# Designing a nanobody against a glyoxalase-like protein, mutation by mutation

The target is the Glyoxalase/Bleomycin resistance-like N-terminal domain-containing protein from Actinomycetes.

Target sequence: MTTIDHVTLEVADPAAAAGFYASLGLEERVRVRSGAPATGFSGFTLSLVASQPSTVDALVAAAVEAGATVLKPASKSLWGYGGVVTAPDGTIVTFASSSKKDTGPATRQVDDVVLQLGVDDVAASRQFYADHGFTVAKSFGRKYVEFDTGAVTLTLNRRKSLAKVAGVDPDGSDAHGVVIGGADGAFTDPDGFRWES

Starting nanobody, numbered sequentially along the chain: EVQLVESGGGVVQPGRSLRLSCAASGFTLDDYVMHWVRQAPGKGLEWIGWIEAGGYTKYNPSLKSLVTISRDDSTNTLYLQMNSLRAEDTAIYYCARSEPILFLYPIDYWGKGTLVTVSS

Modelled complex:
């Protein structure tokens, strides 16, 4: 089973970006290095899963205090709660809970870190990752795939759908500004997402 | 064109069971998350639950002992089984479709609804 230990963001100011992710307790799973930022939509989002709405609110507040800009305020849906920010480095970060109700005191506990890739052809990308030893955990036909990848959960999403949920224009460069760590060997997927050992 | 047509509503006595159907056309169920939602008279929308392409379901905790969502991909039909019905279960019942985007499932199509009246 192939796993993801971390993602590395290529950012203009690595010291500032490292500080941001450390303030959210993410320093082990989200790493940074110097690199050219993406132009327009980078083609991916990071999602932080929390257990309840008040923890989502606490995480969003911590992100804003650390320099994030709110893109979509946290709000209720029929079955959950979530919001979207832009990190100071430009990365789109979502915060979500599948619960509408609090069951305990607010914390800042992040239950799952999800790397959501926006791809052109989910079915083709599913096959590509399966051929590279990734195990599908959940699939919705040609729309969405989630893999069992350990510390960082990998998902494949249609690029236009991912951008729409994030509240951004789907257009952007082929340079995504992220490198995914933990696989055996280096490779690049059909949409240009790069992997390192 | 996408259509969702609910059926099986009507008047039912308390304590009885009822199965609602939702016939889908213009798409296949296995590409989407499917939902049941209800609206009692004078109340807001209440989410009942969803079913995913692999058959995995999630329910509103307040309703999970009373309902079961299922689907038949060969007929492209979604079902809601309701048991031990009570007067407070009187509502218009809708099926709905959403994209399978993690954590933010925006509903893009609603059925017209079917009325269930629980009355002695």
């Amino acid at each position: 089973m192939t796993t993801i230990d971390h993602v590395t963001l290529e950012v203009a100011d690595p010291a500032a970006a490292a500080g941001f992710y450390a303030s959210l307790g993410l320093e082990e799973r989200v790493r940074v290095r110097s690199g050219a930022p993406a132009t327009g939509f980078s083609g991916f989002t990071l999602s932080l899963v929390a257990s309840q709405p008040s923890t989502v609110d606490a995480l969003v507040a911590a992100a804003v205090e650390a320099g994030a800009t709110v893109l979509k305020p946290a709000s209720k849906s029929l079955w959950g709660y979530g919001g979207v920010v832009t990190a100071p480095d430009g990365t789109i970060v979502t915060f979500a809970s599948s619960s509408k109700k609090d069951t305990g005191p607010a914390t800042r506990q992040v239950d799952d870190v999800v790397l959501q890739l926006g791809v052109d052809d989910v079915a083709a990308s599913r096959q590509f990752y399966a051929d590279h030893g990734f195990t599908v955990a959940k699939s919705f036909g040609r729309k969405y795939v989630e893999f069992d990848t350990g510390a960082v959960t990998l998902t494949l999403n249609r690029r236009k759908s991912l951008a729409k949920v994030a509240g951004v224009d789907p257009d952007g460069s082929d340079a995504h500004g992220v490198v995914i760590g933990g696989a055996d060997g280096a490779f690049t997927d059909p949409d240009g997402f790069r992997w390192e050992s | 064109e996408v259509q969702l047509v609910e059926s099986g509503g009507g008047v039912v006595q308390p304590g009885r069971s009822l199965r609602l159907s939702c016939a889908a056309s213009g798409f296949t169920l296995d590409d989407y998350v499917m939902h049941w939602v209800r609206q009692a008279p004078g109340k807001g929308l209440e989410w009942i639950g969803w079913i995913e392409a692999g058959g995995y379901t999630k329910y509103n905790p307040s309703l999970k002992s009373l309902v079961t969502i299922s689907r038949d991909d060969s007929t492209n039909t979604l079902y809601l089984q309701m048991n031990s019905l009570r007067a407070e279960d009187t509502a218009i019942y809708y099926c709905a479709r959403s994209e399978p985007i993690l954590f933010l499932y925006p509903i893009d199509y609603w059925g017209k609804g079917t009325l269930v009246t629980v009355s002695s």

All structures and binding effects here are computed predictions that only experiments could confirm.

## Step 1: L104F

What does an aromatic ring do at CDR3 position 104? With L104F, predicted affinity stays about the same. Leucine rests against target V165, and phenylalanine keeps that contact while also reaching target G82 and T94. Elsewhere, binder D31 loses its hydrogen bond to the backbone of target R142, which may offset the added packing. The starting design remains the running best.

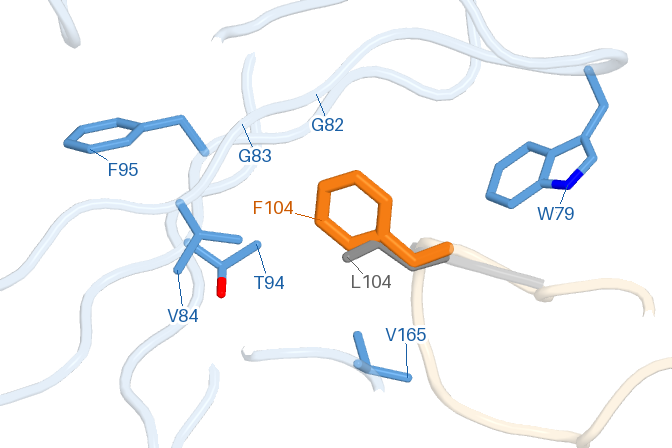
L104F near target G82, T94 and V165, with the old side chain gray, the new one orange and target residues blue. Only one of the repeated predictions is pictured each time, with dashes for its possible hydrogen bonds; the description keeps to bonds found in a majority of the models.

## Step 2: L102M

How does flexible methionine compare with branched leucine in CDR3? L102M scores level with the running best and is set aside. Leucine sits against target V114, whereas methionine only grazes target S47, V49 and Q116. Flexibility alone seems to offer no better fit.

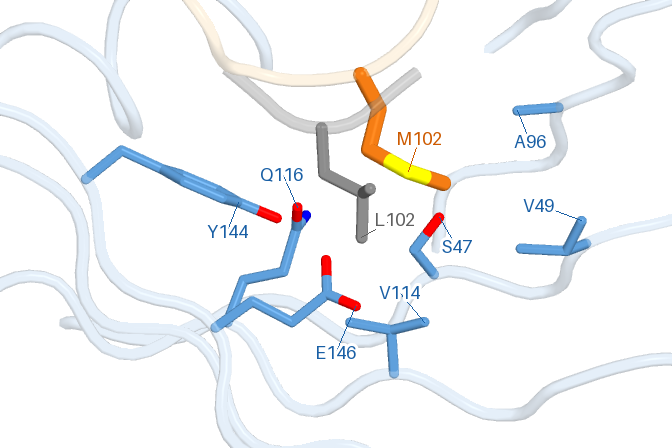
L102M with target S47, V49, V114 and Q116.

## Step 3: D31Y and I101T

What happens when D31Y in CDR1 joins I101T in CDR3? The modelled interaction gets weaker, and neither mutation is kept. Binder D31 had engaged target R142 and K143, while I101 lay against target S161 and V165. The variant cannot be placed reliably. Removing an acid beside basic residues could hurt, as could shrinking a hydrophobic side chain, but the effects cannot be separated.

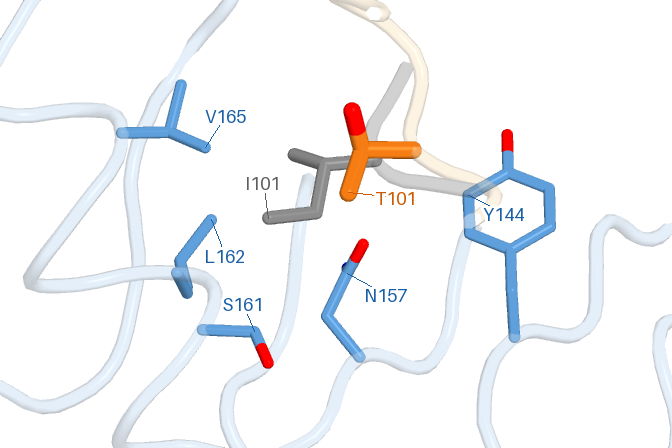
I101T with target N157, S161 and V165.

## Step 4: E52D

Does shortening a CDR2 acid through E52D matter? Predicted affinity decreases, so glutamate stays. Binder E52 forms a salt bridge with target K138 and lies against target F140. Aspartate has the same charge with one methylene less, which suggests that reach matters, although its modelled position is too uncertain to show this.

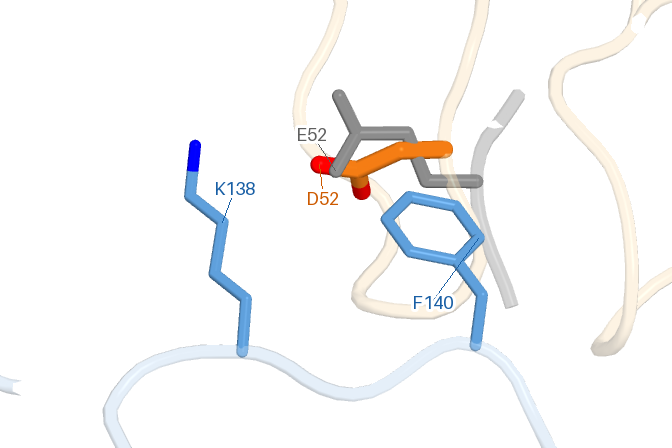
E52D beside target K138 and F140.

## Step 5: D30E, L102V and Y105F

What do D30E in CDR1 and L102V and Y105F in CDR3 add up to? Predicted binding is essentially unchanged, and none carries forward. Binder residue 30 loses its backbone hydrogen bond with target G141, and D31 its bond to target R142. V102 touches target Y144 in place of V114. F105 meets target W79 as tyrosine did, so that contact appears not to need the hydroxyl.

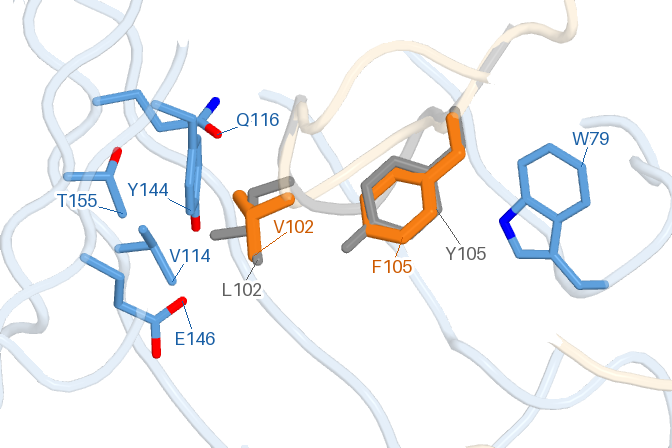
L102V and Y105F with target W79, V114 and Y144.

## Step 6: D30S, E52D and Y105P

How does the binder respond to D30S, E52D and Y105P, one in each CDR? The variant scores below the running best and is dropped. The original residues contact target G141, K138 and W79, respectively, and no dependable structure shows what their replacements do. E52D is already unfavorable alone, so the roles of serine and proline stay open.

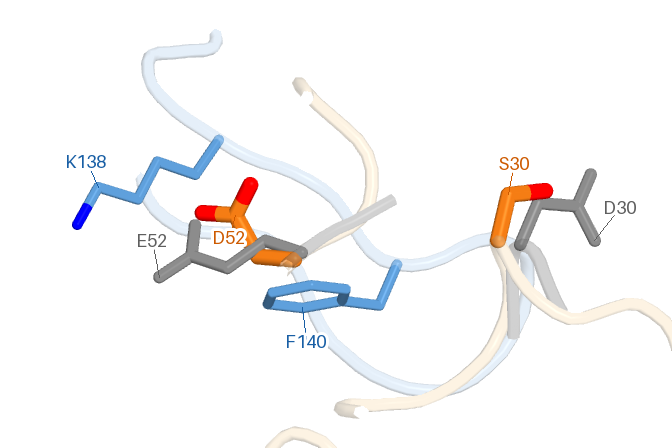
E52D and D30S, shown with target K138 and F140.

## Step 7: Y32D

What comes of trading a CDR1 ring for an acid? Y32D leaves predicted affinity about where it was, and tyrosine stays. Its hydrogen bond to target K143 becomes a salt bridge with aspartate, and binder F103 gains a backbone hydrogen bond to target W79. However, positively charged binder R97 now sits near that same lysine, D31 loses its bond to target R142, and W110 leaves target L78. These changes plausibly cancel.

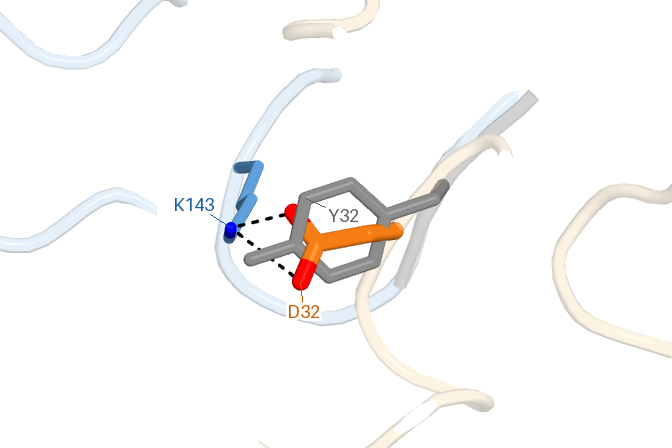
Y32D beside target K143.

## Step 8: K58Y and L102Y

What about two tyrosines, K58Y in CDR2 and L102Y in CDR3? The modelled interaction is about as strong as before, and the pair is not adopted. Binder Y102 keeps leucine's contact with target V114, adds target V49, Y144, E146 and T155, and hydrogen bonds to target D112. Y58 makes no lasting contact, giving up lysine's hydrogen bonds to target S98. One mutation may be masking the other.

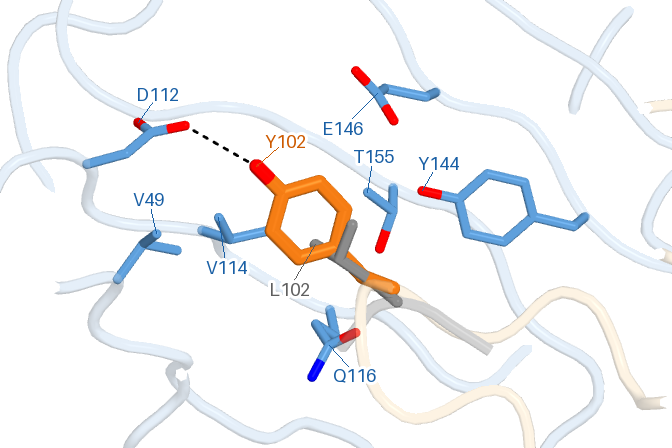
L102Y among target V49, D112, V114, Y144, E146 and T155.

## Step 9: L102Y

What does L102Y do alone? This variant is predicted to bind more tightly and becomes the running best. Tyrosine again extends beyond target V114 to V49, Y144 and E146 and hydrogen bonds to target D112, while binder I101 picks up target N157.

A large ring with a polar tip seems to suit this partly hydrophobic, partly acidic patch in a way that leucine, methionine and valine do not. The comparison also implies that K58Y cancels the benefit in step 8.

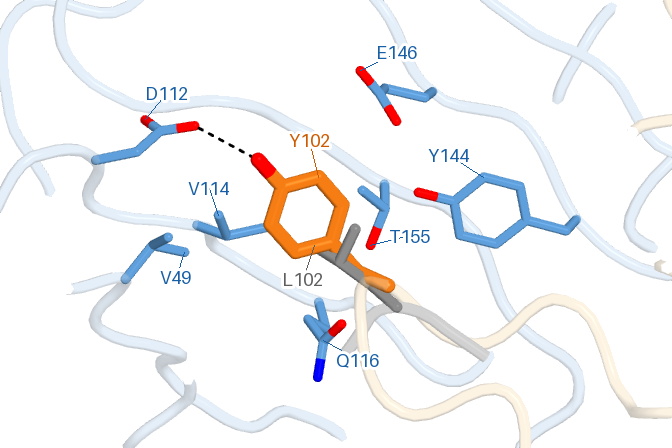
L102Y with target V49, D112, V114, Y144 and E146.

## Step 10: D30S, E52D and Y105P

With Y102 in place, how do D30S, E52D and Y105P fare? Predicted affinity decreases again, and the trio is discarded. It puts at risk the backbone bond to target G141, the salt bridge to target K138 and the packing against target W79. The modelled complex is too uncertain to say which gives way.

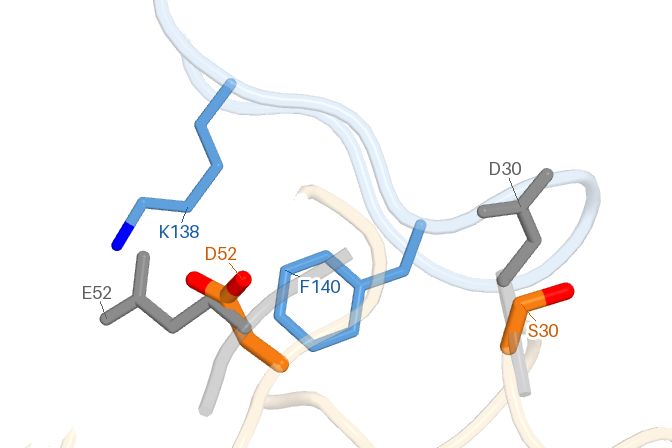
E52D and D30S alongside target K138 and F140.

## Step 11: D31E

Does lengthening a CDR1 acid through D31E make a difference? The modelled interaction gets stronger, and E31 joins the running best. Like aspartate, it hydrogen bonds to the backbone of target R142 and leans on K143, so its own contacts do not explain the gain. The cause may be indirect: target K143 exchanges a hydrogen bond with binder Y32 for a salt bridge with binder E99.

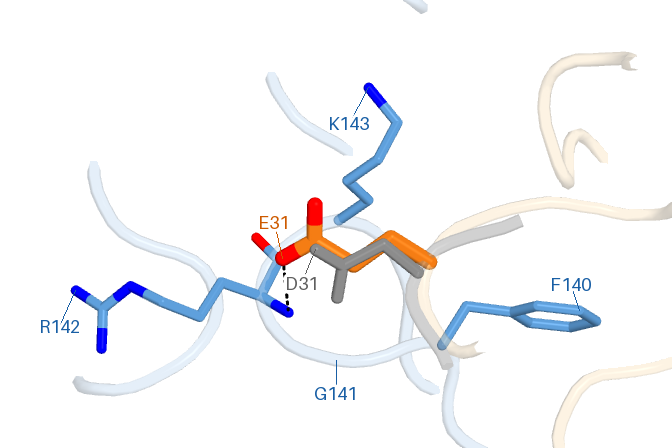
D31E beside target F140, G141, R142 and K143.

## Step 12: E52D

How does E52D behave in this updated binder? It is predicted to bind more weakly, and E52 is retained. This time the contacts can be read, and aspartate keeps both the salt bridge to target K138 and the contact with F140. The shorter side chain may make them with poorer geometry, but the contacts alone do not account for the loss.

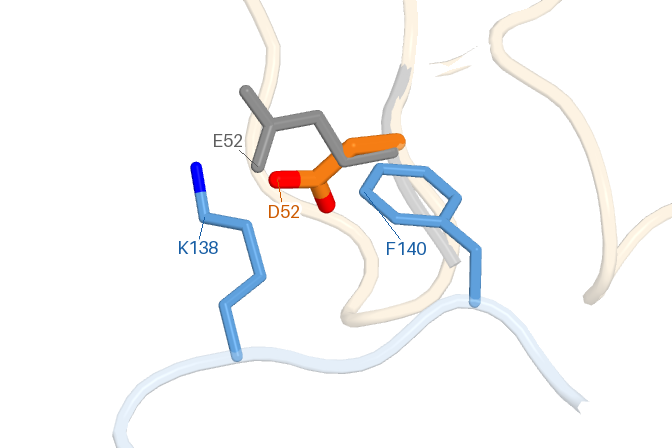
E52D with target K138 and F140.

## Step 13: E31D and Y105G

What follows from pairing the reversal E31D with Y105G in CDR3? Predicted affinity decreases sharply, and both are rejected. Binder D31 still meets target K143 but lacks the bond to R142, and glycine hardly reaches target W79, where tyrosine had rested. Binder V37 and P106 also lose target L78 and V165, respectively. Undoing step 11 probably costs something, and removing a ring while loosening the loop may add to it.

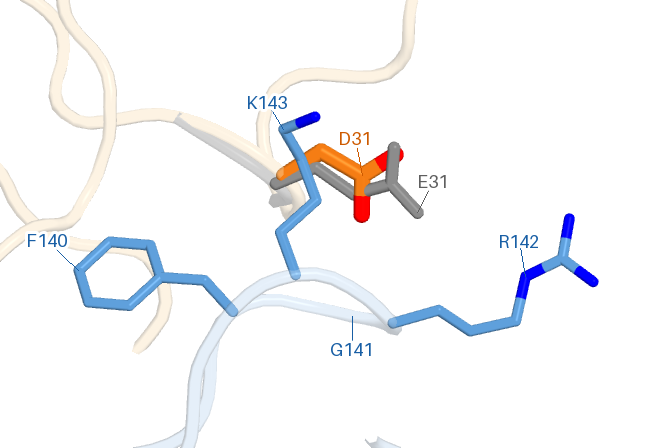
E31D near target R142 and K143.

## Step 14: D30S

What is the effect of D30S in CDR1 by itself? It scores below the running best, so D30 stays. Serine only brushes target F140, and the backbone hydrogen bond with target G141 disappears. Target K143 also returns to binder Y32, losing its salt bridge with E99. Since D30E loses the G141 bond in step 5's neutral combination, the lost negative charge may matter more here.

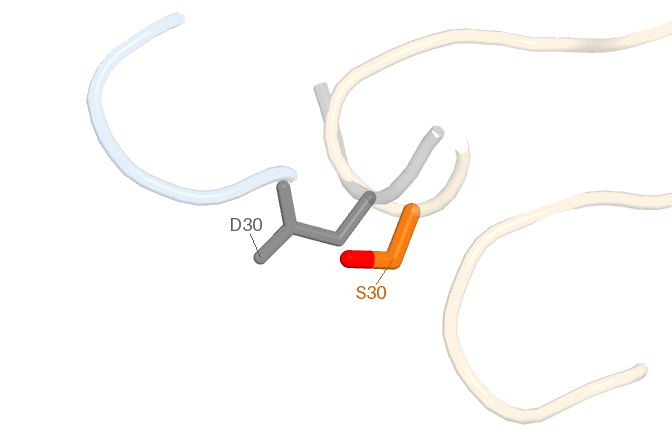
D30S, with no target residue near enough to be drawn.

## Step 15: A53P, F103L and Y105H

Where do A53P in CDR2 and F103L and Y105H in CDR3 lead? Predicted affinity increases, and all three carry forward. Binder P53 touches target F140, as alanine did. L103 keeps target V49, gives up A96 and S98, and adds a backbone hydrogen bond to target W79, which H105 only skims.

Elsewhere, binder E99 trades its salt bridge with target K143 for one with R158 and hydrogen bonds to target S161. Binder E31 gains target G141, while K58 loses a hydrogen bond to target S98. The loops may be settling into a better arrangement, but no single mutation can be credited.

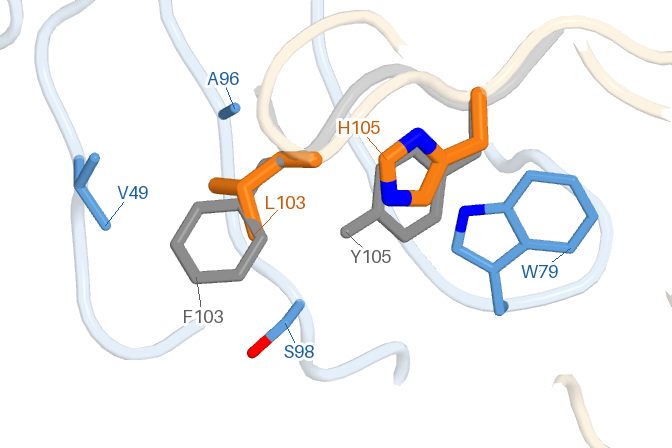
F103L and Y105H with target V49, W79, A96 and S98.

## Step 16: L29F and I104 in place of L104 (L104I)

What do two hydrophobic swaps, L29F in CDR1 and L104I in CDR3, bring? The pair scores above the running best and replaces it. Binder residue 29 has no stable target contact in either form, and I104 meets target V165 just as leucine did.

Binder E31 and E52 gain packing against target F140 and K138, respectively, while D30 loses its bond to target G141 and I101 leaves target N157. Subtle loop reshaping is a possible cause, though neither mutation is tested alone.

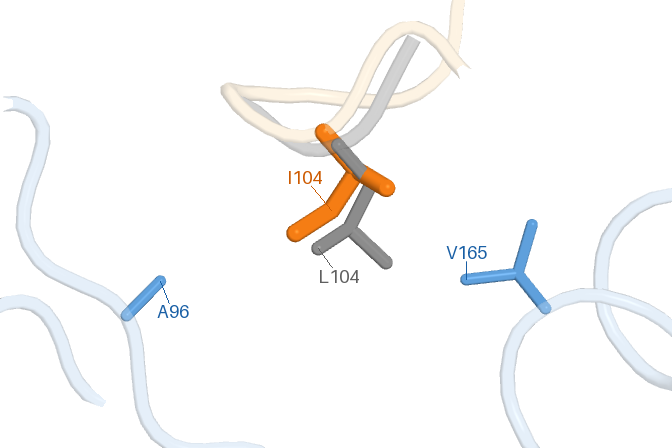
L104I beside target A96 and V165.

## Step 17: P100I

What happens when P100I replaces a CDR3 proline? The modelled interaction gets much weaker, and proline stays. Binder P100 nestles against target F140, K143 and Y144, and its backbone hydrogen bonds to target N157. Isoleucine keeps the aromatic neighbors but loses the lysine and that bond.

Binder E31 and E99 also lose packing against target R142 and K143, and new contacts, such as a hydrogen bond from binder Y32 to target K143, do not compensate. Proline's ring probably holds the loop in a shape that fits this surface.

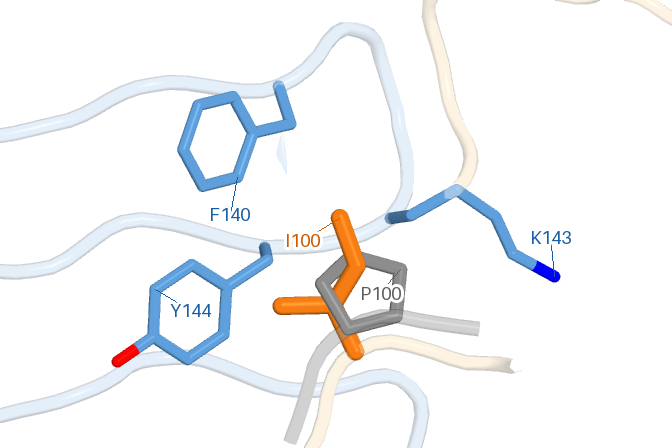
P100I against target F140, K143 and Y144.

## The resulting design

The overall best is the design from step 16, carrying L29F, D31E, A53P, L102Y, F103L, L104I and Y105H. It is predicted to bind far more tightly than the start, and its interface is modelled with confidence.

Final sequence: EVQLVESGGGVVQPGRSLRLSCAASGFTFDEYVMHWVRQAPGKGLEWIGWIEPGGYTKYNPSLKSLVTISRDDSTNTLYLQMNSLRAEDTAIYYCARSEPIYLIHPIDYWGKGTLVTVSS

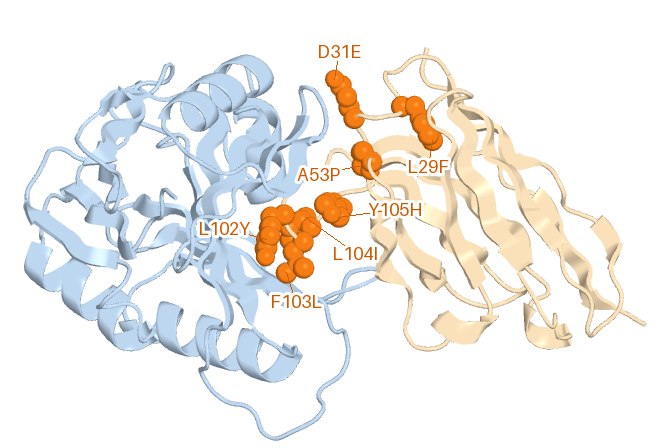
The whole final complex, with the target pale blue, the binder pale orange and side chains that differ from the start as orange spheres.

## What this target wants from a binder

The predictions favor acids facing the target's basic residues. In the final model, binder E31, E52 and E99 form salt bridges with target R142, K138 and R158, respectively. Glutamate is preferred to aspartate at both 31 and 52.

In CDR3, they favor proline at 100, against target F140, K143 and Y144, and tyrosine at 102. That tyrosine ends up against target V114, E146 and T155, without its earlier bond to D112. Aliphatic side chains cover the nearby valines, with binder L103 on target V49 and binder I101, I104 and P106 on target V165. Binder H35, W47, W50, I107 and W110 supply rings and hydrophobic bulk around target L78 and W79, although no step tests them.

The predictions argue against shortening E52, putting isoleucine at 100 or serine at 30 and, by inference, placing tyrosine at 58. Glycine or proline at 105, D31Y and I101T also deserve caution, though they appear only in unfavorable combinations. Extra contacts alone, as with L104F, need not raise predicted affinity.